The target is a DUF6953 family protein from Paenibacillus, and the binder is a small protein built mostly of helices. The difficulty of the site is that greasy and charged surface lie side by side. Strands and loops offer Trp67, Trp74, Val75, Met77 and the exposed pair Ala69 and Leu70. A helix near the end of the chain offers Leu86 and Leu87, with Leu90 just beyond, but the acids Asp80 and Glu84 sit among them. A binder must cover the greasy patches while giving the charges suitable partners.

Everything here, poses and outcomes alike, is a structure prediction model's opinion of the interface; nothing was measured at the bench.

Target sequence: MNAKQVAMWLYNKVLDEEVVFQYHAVREIEEKFGEKFVYINKNGNKAINEKVTKAFREINVEGKVQWDALGYKWVLMLSDDEAEDLLKKL

Starting binder sequence: SNLTAEEVKEKLEKLNDIKLKLDKFPGPHQGDNEEVDKLVAEGRKVVAELKGSGNEKIVEMVNEYPDSMPKLRKKFSKEKLLAVQEKKVDEIYQ

Predicted starting complex, target first:
Amino acid sequence: MNAKQVAMWLYNKVLDEEVVFQYHAVREIEEKFGEKFVYINKNGNKAINEKVTKAFREINVEGKVQWDALGYKWVLMLSDDEAEDLLKKL
Amino acid sequence: SNLTAEEVKEKLEKLNDIKLKLDKFPGPHQGDNEEVDKLVAEGRKVVAELKGSGNEKIVEMVNEYPDSMPKLRKKFSKEKLLAVQEKKVDEIYQ
């Protein structure tokens, strides 16, 4: 298992679940693929290895998945039709 | 205590500005960028202030915002999105 394969797994998880929190993703990555894909950040929290997150960004070239920094999660982007419908409801 | 409609509008504008700045950084942020950390802290404070407004419809509007709005921010100007939000705030406060 390499970083690109882990990133593809994460990408498919977001496509399937639409919302994936970082804490859940990092726990599953460690459990399923091993400790080499996670590290302890300066705050003492587990984080996803940079090789994985770099590969994830390379897979996500069309921007279908967005990082939500305030919510600490990945979110599947709305389609153009869904976005236009939401704006009308606002 | 309770926020006025104008106070809510000011906080929504600030929150929108913070989110636009955060959109400039590749994700995920995982504790290794001080500028991102500061923006996240500011944004979460504004969210908490809006949720503490005492108005459940404001809380609902703020809760809906993170999951759906990235696409809207890419498609529509900051000014248009804020105007839509401000019209909704006025409707809530009538």

In the starting model, binder helices 1 and 2 cover Leu70, the loop between them reaches Arg57 and the strand around Ile48, and helices 3 and 4, with the loop joining them, face the target's last helix. Each design below is compared with the parent sequence, meaning the best binder so far.

## Design 1: positions 27 and 74

The mutations are alanine in place of Gly27, in the loop after helix 1, and valine in place of Lys74, in the loop after helix 3. Computed against the parent sequence, the pair is flat for binding, so the parent stays. Ala27 keeps its backbone hydrogen bond to target Arg57 and adds contact with Trp67. Lys74 only grazed the target, and Val74 finds no steady partner. Binder His29 gains contacts with Trp67 and Ala69, but Leu22 and Val40 lose theirs with Ala69, and Leu22 also leaves Leu70. These gains and losses may offset each other.

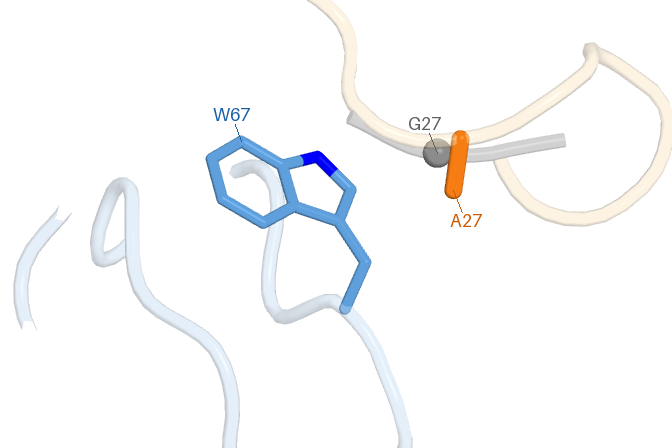
Alanine in place of Gly27, with target Trp67; the old side chain is gray, the new one orange and the target blue. In every panel, a dashed line is a polar contact in that particular model; the text follows the consensus of the predictions, so the two can differ.

## Design 2: position 66

The mutation is glycine in place of Pro66, on helix 3. The model expects this variant to bind the target more strongly than the parent sequence, and Gly66 is carried forward. Pro66 had no steady contact, and Gly66 merely brushes target Asp68 and Lys73, so the change shows up mostly in its neighbors. Binder Glu64 and Ser68 now rest against Leu90, while Pro70 trades Gln66 and Met77 for Asp68. Arg44 loses its contact with Leu70. Glycine has no side chain, which may let this stretch settle more closely, though the contacts don't prove it.

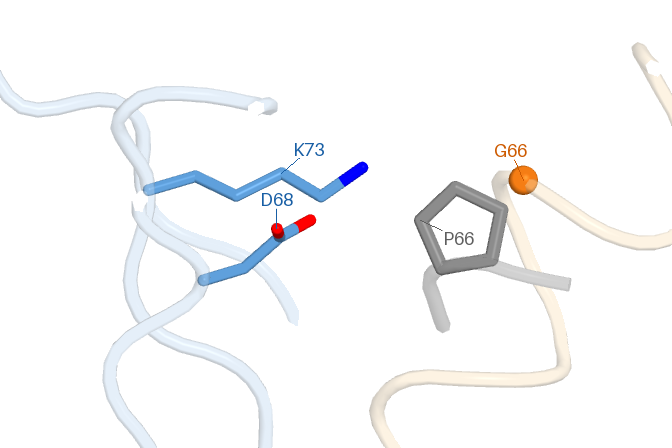
Glycine in place of Pro66, with target Asp68 and Lys73.

## Design 3: position 43

The mutation is arginine in place of Gly43, on helix 2. What it does to predicted binding is weaken it, and Gly43 is kept. Gly43 lightly touched target Leu70; Arg43 lies against it, and neighboring Arg44 does too. In exchange, Lys19, Leu22 and Val40 all lose their hold on that leucine. A likely reason is size: a long, charged side chain crowds a small greasy spot that other residues were already covering.

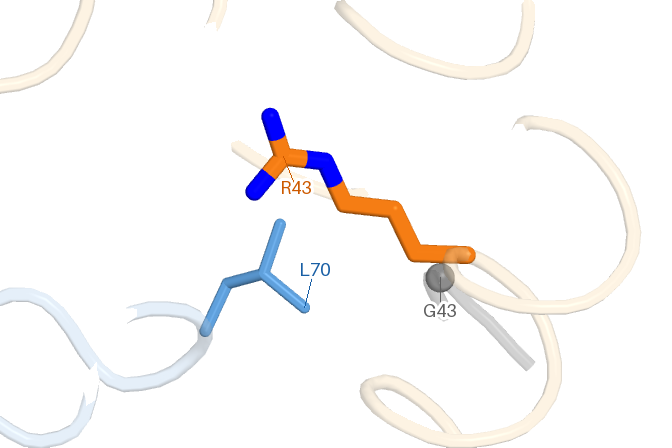
Arginine in place of Gly43, with target Leu70.

## Design 4: positions 69 and 80

The mutations are tyrosine in place of Met69, on helix 3, and glutamate in place of Lys80, on helix 4. Together they leave the binder's predicted grip on the target as it was, and neither is kept. Met69 only skimmed target Leu90, and Tyr69 has no steady contact. Lys80 lay along Leu87, a contact Glu80 gives up, perhaps because a shorter, acidic side chain suits a leucine with acids nearby less well. Binder Arg73 gains a hydrogen bond to the backbone of Trp67, which may make up for some of this.

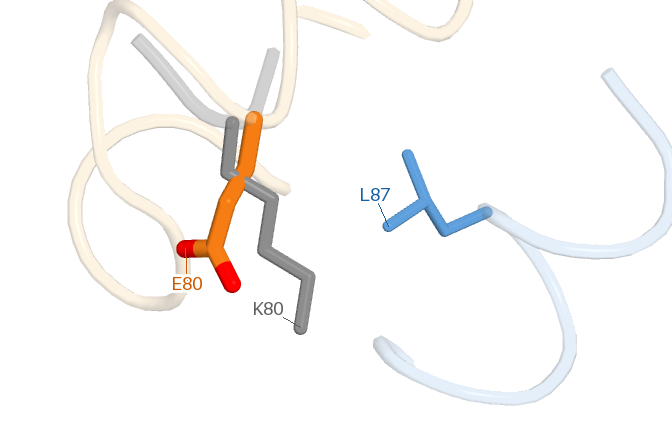
Glutamate in place of Lys80, with target Leu87.

## Design 5: positions 19 and 80

The mutations are histidine in place of Lys19, on helix 1, and arginine in place of Lys80, on helix 4. Computed against the parent sequence, the pair is positive for binding, and both are carried forward. His19 rests on target Leu70 just as Lys19 did. Arg80 keeps the contact with Leu87 and adds a salt bridge to Glu84. That new pairing of opposite charges is the clearest change and may account for the gain, but the two mutations were not tested apart.

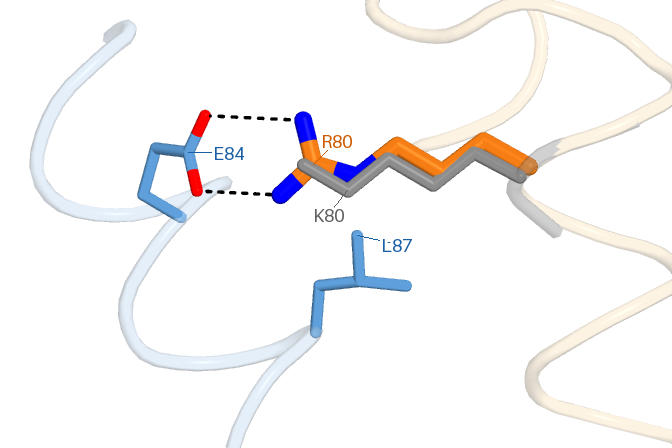
Arginine in place of Lys80, with target Glu84 and Leu87.

## Design 6: positions 34 and 76

The mutations are isoleucine in place of Glu34, on helix 2, and tyrosine in place of Phe76, in the loop before helix 4. It seems that this variant would bind the target about as strongly as the parent sequence, which therefore stays. Position 34 has no steady contact either way. Tyr76 keeps Phe76's contacts with target Ala83 and Leu87, and its side chain adds hydrogen bonds to Glu84, both to the side chain and to the backbone. Meanwhile Lys74 loses its hydrogen bond to Gln66, so the polar gain may be partly cancelled.

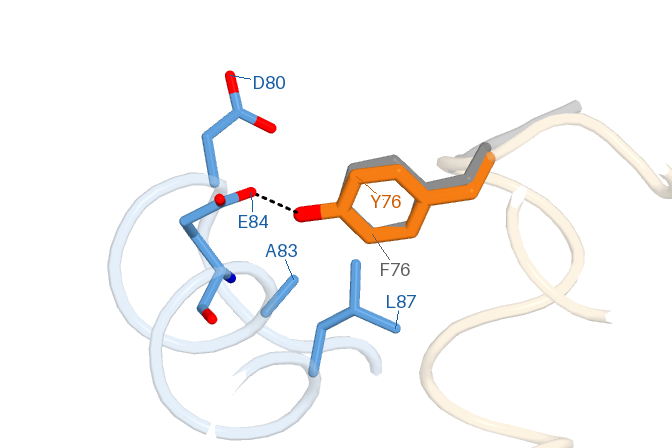
Tyrosine in place of Phe76, with target Asp80, Ala83, Glu84 and Leu87.

## Design 7: positions 22 and 31

The mutations are alanine in place of Leu22, on helix 1, and glutamine in place of Gly31, in the loop that follows. What they do to predicted binding is leave it as is, and the parent sequence stays. Leu22 sat against target Ala69; the smaller Ala22 hardly reaches it. Gln31 makes only glancing contact with Tyr39 and Glu50, where Gly31 had brushed Asn41, Lys42 and Asn43. Binder Val40 now covers Ala69, which may be why trimming Leu22 costs so little here.

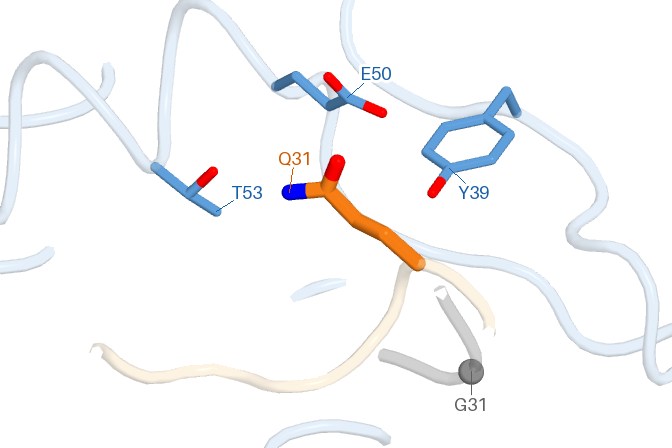
Glutamine in place of Gly31, with the old binder laid onto the new pose and target Tyr39, Glu50 and Thr53 drawn.

## Design 8: positions 67 and 68

The mutations are glutamate in place of Asp67 and isoleucine in place of Ser68, both on helix 3. The binder's predicted grip on the target is tightened, and both are carried forward. Glu67 just reaches target Lys73, where Asp67 had no steady partner. Ile68 touches the same Leu86 and Leu90 that Ser68 did, but with a larger, greasier side chain, a better match for leucines and a plausible source of the gain. Nearby, Lys71 gains Val75 and a backbone-to-backbone hydrogen bond with Leu78, and Leu72 reaches Leu78, while Glu64 leaves Leu90. The pair was not split, so neither mutation can claim the credit.

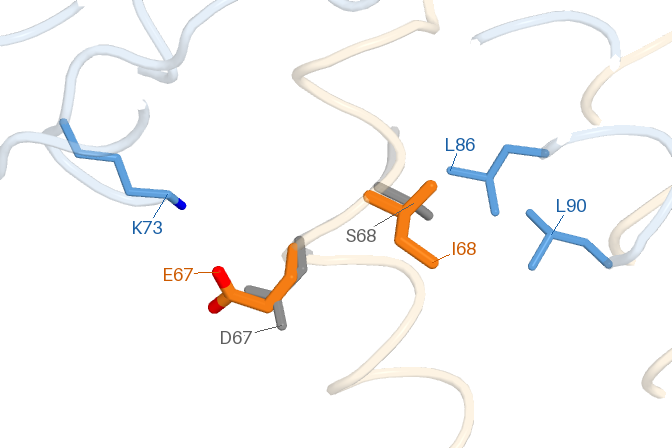
Isoleucine in place of Ser68 and glutamate in place of Asp67, with target Lys73, Leu86 and Leu90.

## Design 9: positions 39 and 71

The mutations are valine in place of Leu39, on helix 2, and arginine in place of Lys71, on helix 3. Computed against the parent sequence, the pair is flat for binding, and neither is kept. Position 39 has no steady contact before or after. Arg71 keeps everything Lys71 had, namely target Val75 and Leu78 and the backbone hydrogen bond, then adds a salt bridge to Glu18 and a side-chain hydrogen bond to the backbone of Leu76. The contacts alone don't explain why these additions bring no predicted gain.

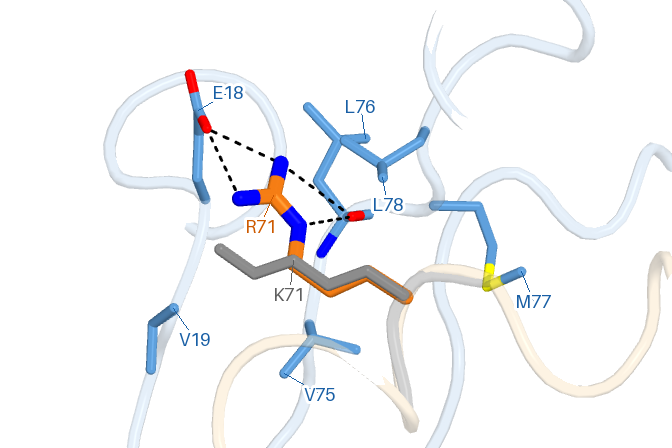
Arginine in place of Lys71, with target Glu18, Val19, Val75, Leu76, Met77 and Leu78.

## Design 10: position 32

The mutation is tyrosine in place of Asp32, in the loop between helices 1 and 2. The model expects this variant to bind about as strongly as the parent sequence, so Asp32 stays. Asp32 sits near target Glu50, an unfavorable meeting of like charges. Tyr32 removes that and lies against Lys42 instead. But the loop around it loses ground: Gly27 drops its backbone hydrogen bond to Arg57, Pro28 leaves Thr53, and Gln30 drops its hydrogen bond to Gln22. Relief in one place may be paid for in another.

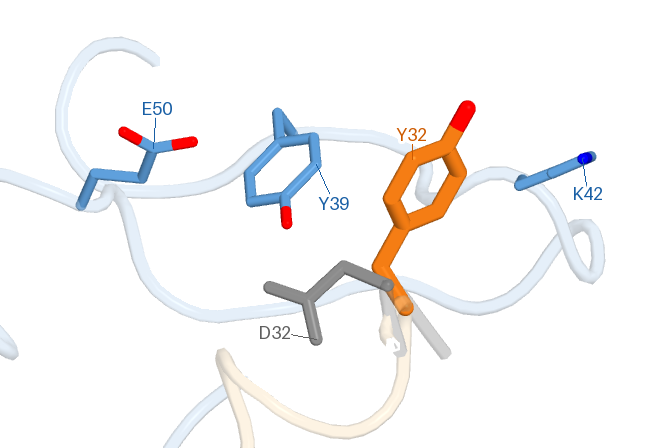
Tyrosine in place of Asp32, with target Tyr39, Lys42 and Glu50.

## Design 11: position 84

The mutation is glutamate in place of Val84, on helix 4. What it does to predicted binding is leave it as is, and Val84 is kept. Val84 touches both target Leu87 and Leu90, while Glu84 of the binder holds only Leu87. Binder Ile68 also lets go of Leu90, but binder Lys88 moves onto it. That replacement may explain why an acid is tolerated at a greasy contact.

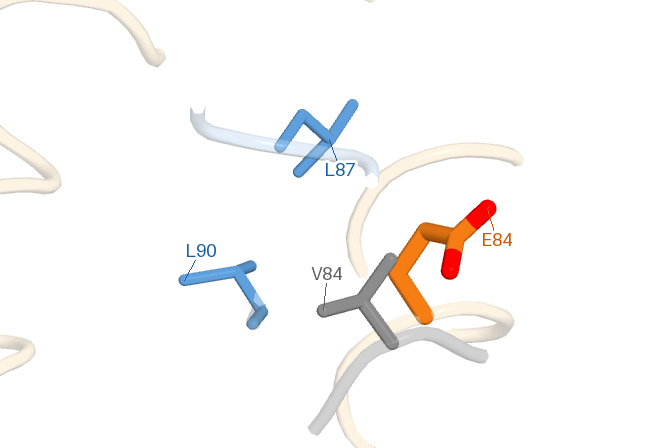
Glutamate in place of Val84, with target Leu87 and Leu90.

## Design 12: positions 44 and 71

The mutations are glutamate in place of Arg44, on helix 2, and leucine in place of Lys71, on helix 3. The binder's predicted grip on the target is kept as it was, and the parent sequence stays. Arg44 lay on target Leu70 and hydrogen-bonded to its backbone; Glu44 only skims Leu70 and Tyr72. Leu71 still covers Val75 and Leu78 but loses the backbone hydrogen bond to Leu78. Leu72 and Lys75 each lose a contact too, and Gly31 gains a backbone hydrogen bond to Lys42. On contacts alone a loss might be expected, and they don't explain why none is predicted.

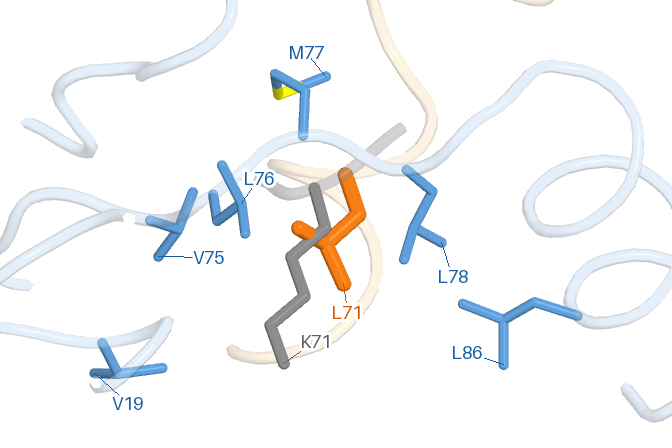
Leucine in place of Lys71, with target Val19, Val75, Leu76, Met77, Leu78 and Leu86.

## Design 13: positions 70 and 84

The mutations are tyrosine in place of Pro70, on helix 3, and phenylalanine in place of Val84, on helix 4. Computed against the parent sequence, the pair is strongly negative for binding, and neither is kept. Pro70 touched only target Asp68. Tyr70 also meets Gln66, Val75 and Met77, and its side chain hydrogen-bonds to the backbone of Trp67 and Asp68. Phe84 holds the same two leucines as Val84. Yet Arg44 leaves Leu70, Lys71 loses its backbone bond to Leu78, and Lys75 leaves Met77. Perhaps the added bulk pushes neighbors out of place, though which mutation does the harm is unresolved.

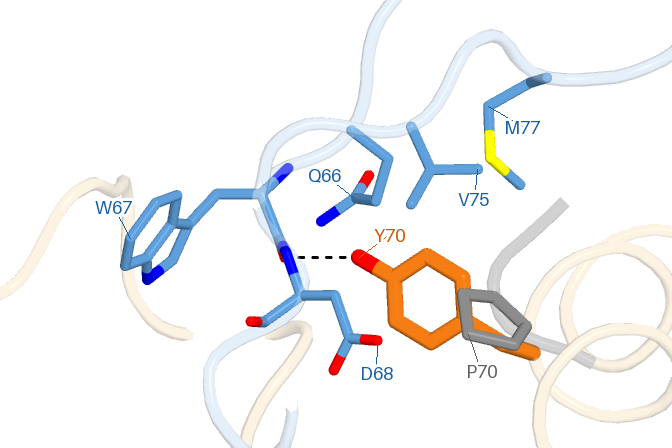
Tyrosine in place of Pro70, with target Gln66, Trp67, Asp68, Val75 and Met77.

## Design 14: positions 80 and 81

The mutations are asparagine in place of Arg80 and arginine in place of Leu81, both on helix 4. It seems that this variant would bind the target less strongly than the parent sequence, so both residues stay as they were. Arg80 had paired with target Glu84 and covered Leu87; the shorter, uncharged Asn80 does neither. Leu81 also sat on Leu87, and Arg81 finds no steady contact. Lys75 leaves Asp80 as well. Losing a charge pair and greasy cover together fits the weaker prediction, but the two shares can't be separated.

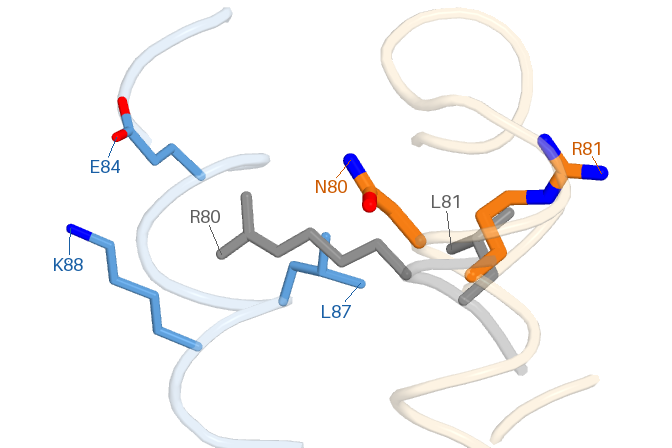
Asparagine in place of Arg80 and arginine in place of Leu81, with target Glu84, Leu87 and Lys88.

## Design 15: positions 39 and 76

The mutations are isoleucine in place of Leu39, on helix 2, and isoleucine in place of Phe76, in the loop before helix 4. What they do to predicted binding is leave it as is, and neither is kept. Position 39 again has no steady contact. Phe76 touched target Ala83, Glu84 and Leu87; the smaller Ile76 keeps only Leu87. Leu72 shifts from Ala83 to Leu87, Lys75 from Asp80 to Ser79, and Arg44 leaves Leu70. Greasy cover of Leu87 survives, which may be what matters most at position 76.

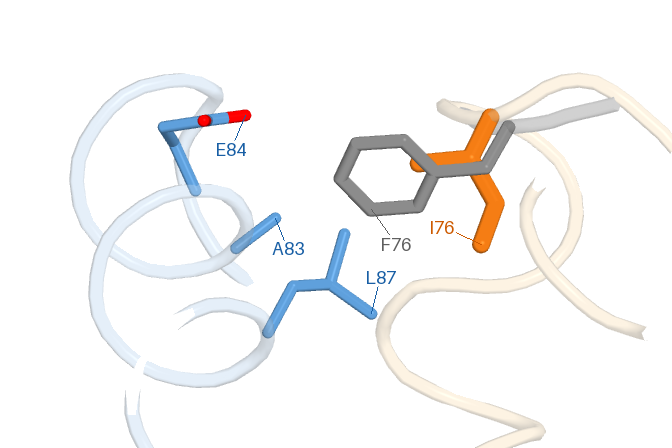
Isoleucine in place of Phe76, with target Ala83, Glu84 and Leu87.

## Design 16: positions 40 and 43

The mutations are serine in place of Val40 and glutamate in place of Gly43, both on helix 2. The binder's predicted grip on the target is greatly loosened, and the parent sequence stays. Val40 covered target Ala69 and Leu70; the small, polar Ser40 barely meets Leu70. Glu43 lies on Leu70, but His19 and Arg44 lose their contacts there, including Arg44's hydrogen bond to the backbone. The likely reason is that greasy cover gives way to polar and charged groups, with the two mutations' shares unknown.

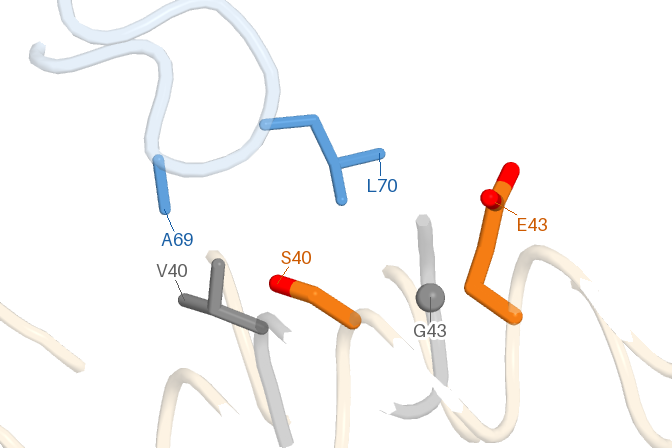
Serine in place of Val40 and glutamate in place of Gly43, with target Ala69 and Leu70.

## Design 17: positions 71 and 74

The mutations are arginine in place of Lys71, at the end of helix 3, and arginine in place of Lys74, in the loop beyond. Computed against the parent sequence, the pair is flat for binding, and neither is kept. Arg71 again adds the salt bridge to target Glu18 and the hydrogen bond to the backbone of Leu76. Arg74 repeats Lys74's contact and hydrogen bond with Gln66. Lys75 leaves Met77. As before, the extra bonds at position 71 bring no predicted gain, and the contacts don't say why.

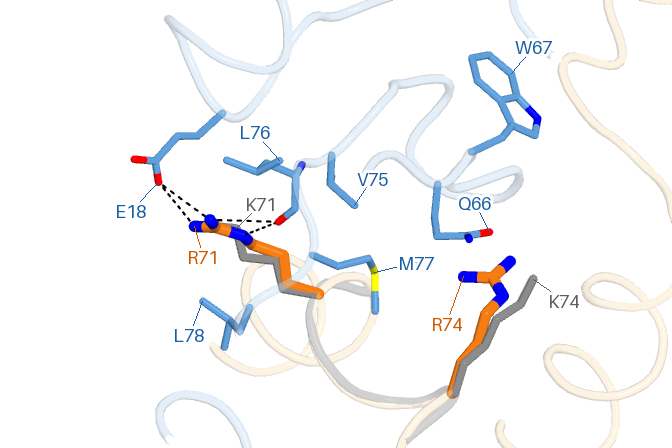
Arginine in place of Lys71 and Lys74, with target Glu18, Gln66, Trp67, Val75, Leu76, Met77 and Leu78.

## Design 18: position 75

The mutation is arginine in place of Lys75, in the loop before helix 4. The model expects this variant to bind about as strongly as the parent sequence, so Lys75 stays. Both side chains form a salt bridge with target Asp80, hydrogen-bond to the backbone of Leu78 and touch Met77. Arg75 swaps contact with Ala83 for contact with Ser79. With the positive charge preserved, little changes.

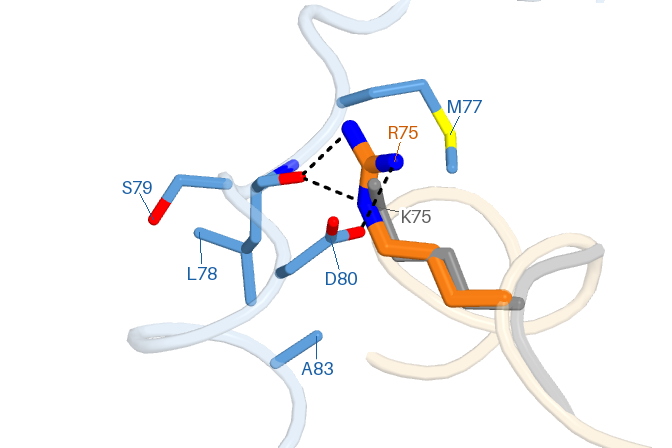
Arginine in place of Lys75, with target Met77, Leu78, Ser79, Asp80 and Ala83.

## What this target wants from a binder

The best design is the parent sequence left standing after design 18. It differs from the start by His19, Gly66, Glu67, Ile68 and Arg80, and is predicted to bind far more strongly than the start.

Final binder sequence: SNLTAEEVKEKLEKLNDIHLKLDKFPGPHQGDNEEVDKLVAEGRKVVAELKGSGNEKIVEMVNEYGEIMPKLRKKFSKERLLAVQEKKVDEIYQ

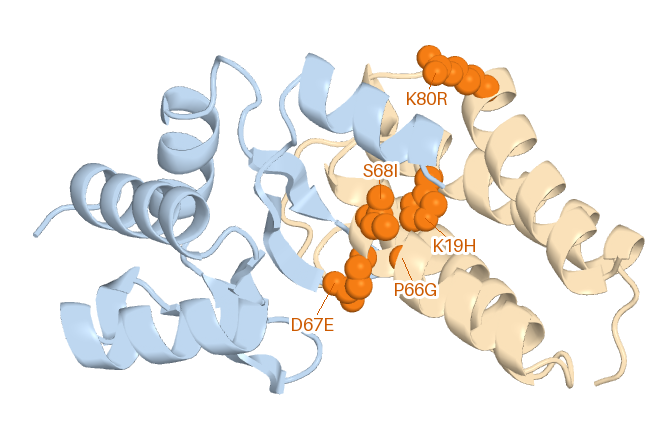
The whole final complex, target pale blue and binder pale orange, with the side chains that differ from the start as orange spheres.

The predictions favor greasy side chains over the target's leucines. Ile68 on Leu86 and Leu90, Leu81 on Leu87, and Val40 on Ala69 and Leu70 fit this pattern, though each was tested only alongside another mutation. Position 76 accepts phenylalanine, tyrosine or isoleucine, all of which cover Leu87.

Next to the acids, they favor positive charge. Arg80 reaches both Glu84 and Leu87, and at position 75 lysine and arginine serve Asp80 equally well. More polar bonds are not automatically better: arginine at position 71 adds two without a predicted gain, and leucine there is also neutral in company.

Small residues matter where space is tight. Glycine at position 66 is the one gain traced to a single mutation. Gly43 is best left alone: arginine there weakens predicted binding by itself, and glutamate is part of a much worse pair. Tyrosine at position 70 also belongs to a much worse pair, despite its many contacts, so bulk there is a risk.

The lesson to carry away is to judge a mutation by what its neighbors lose as well as by what it touches.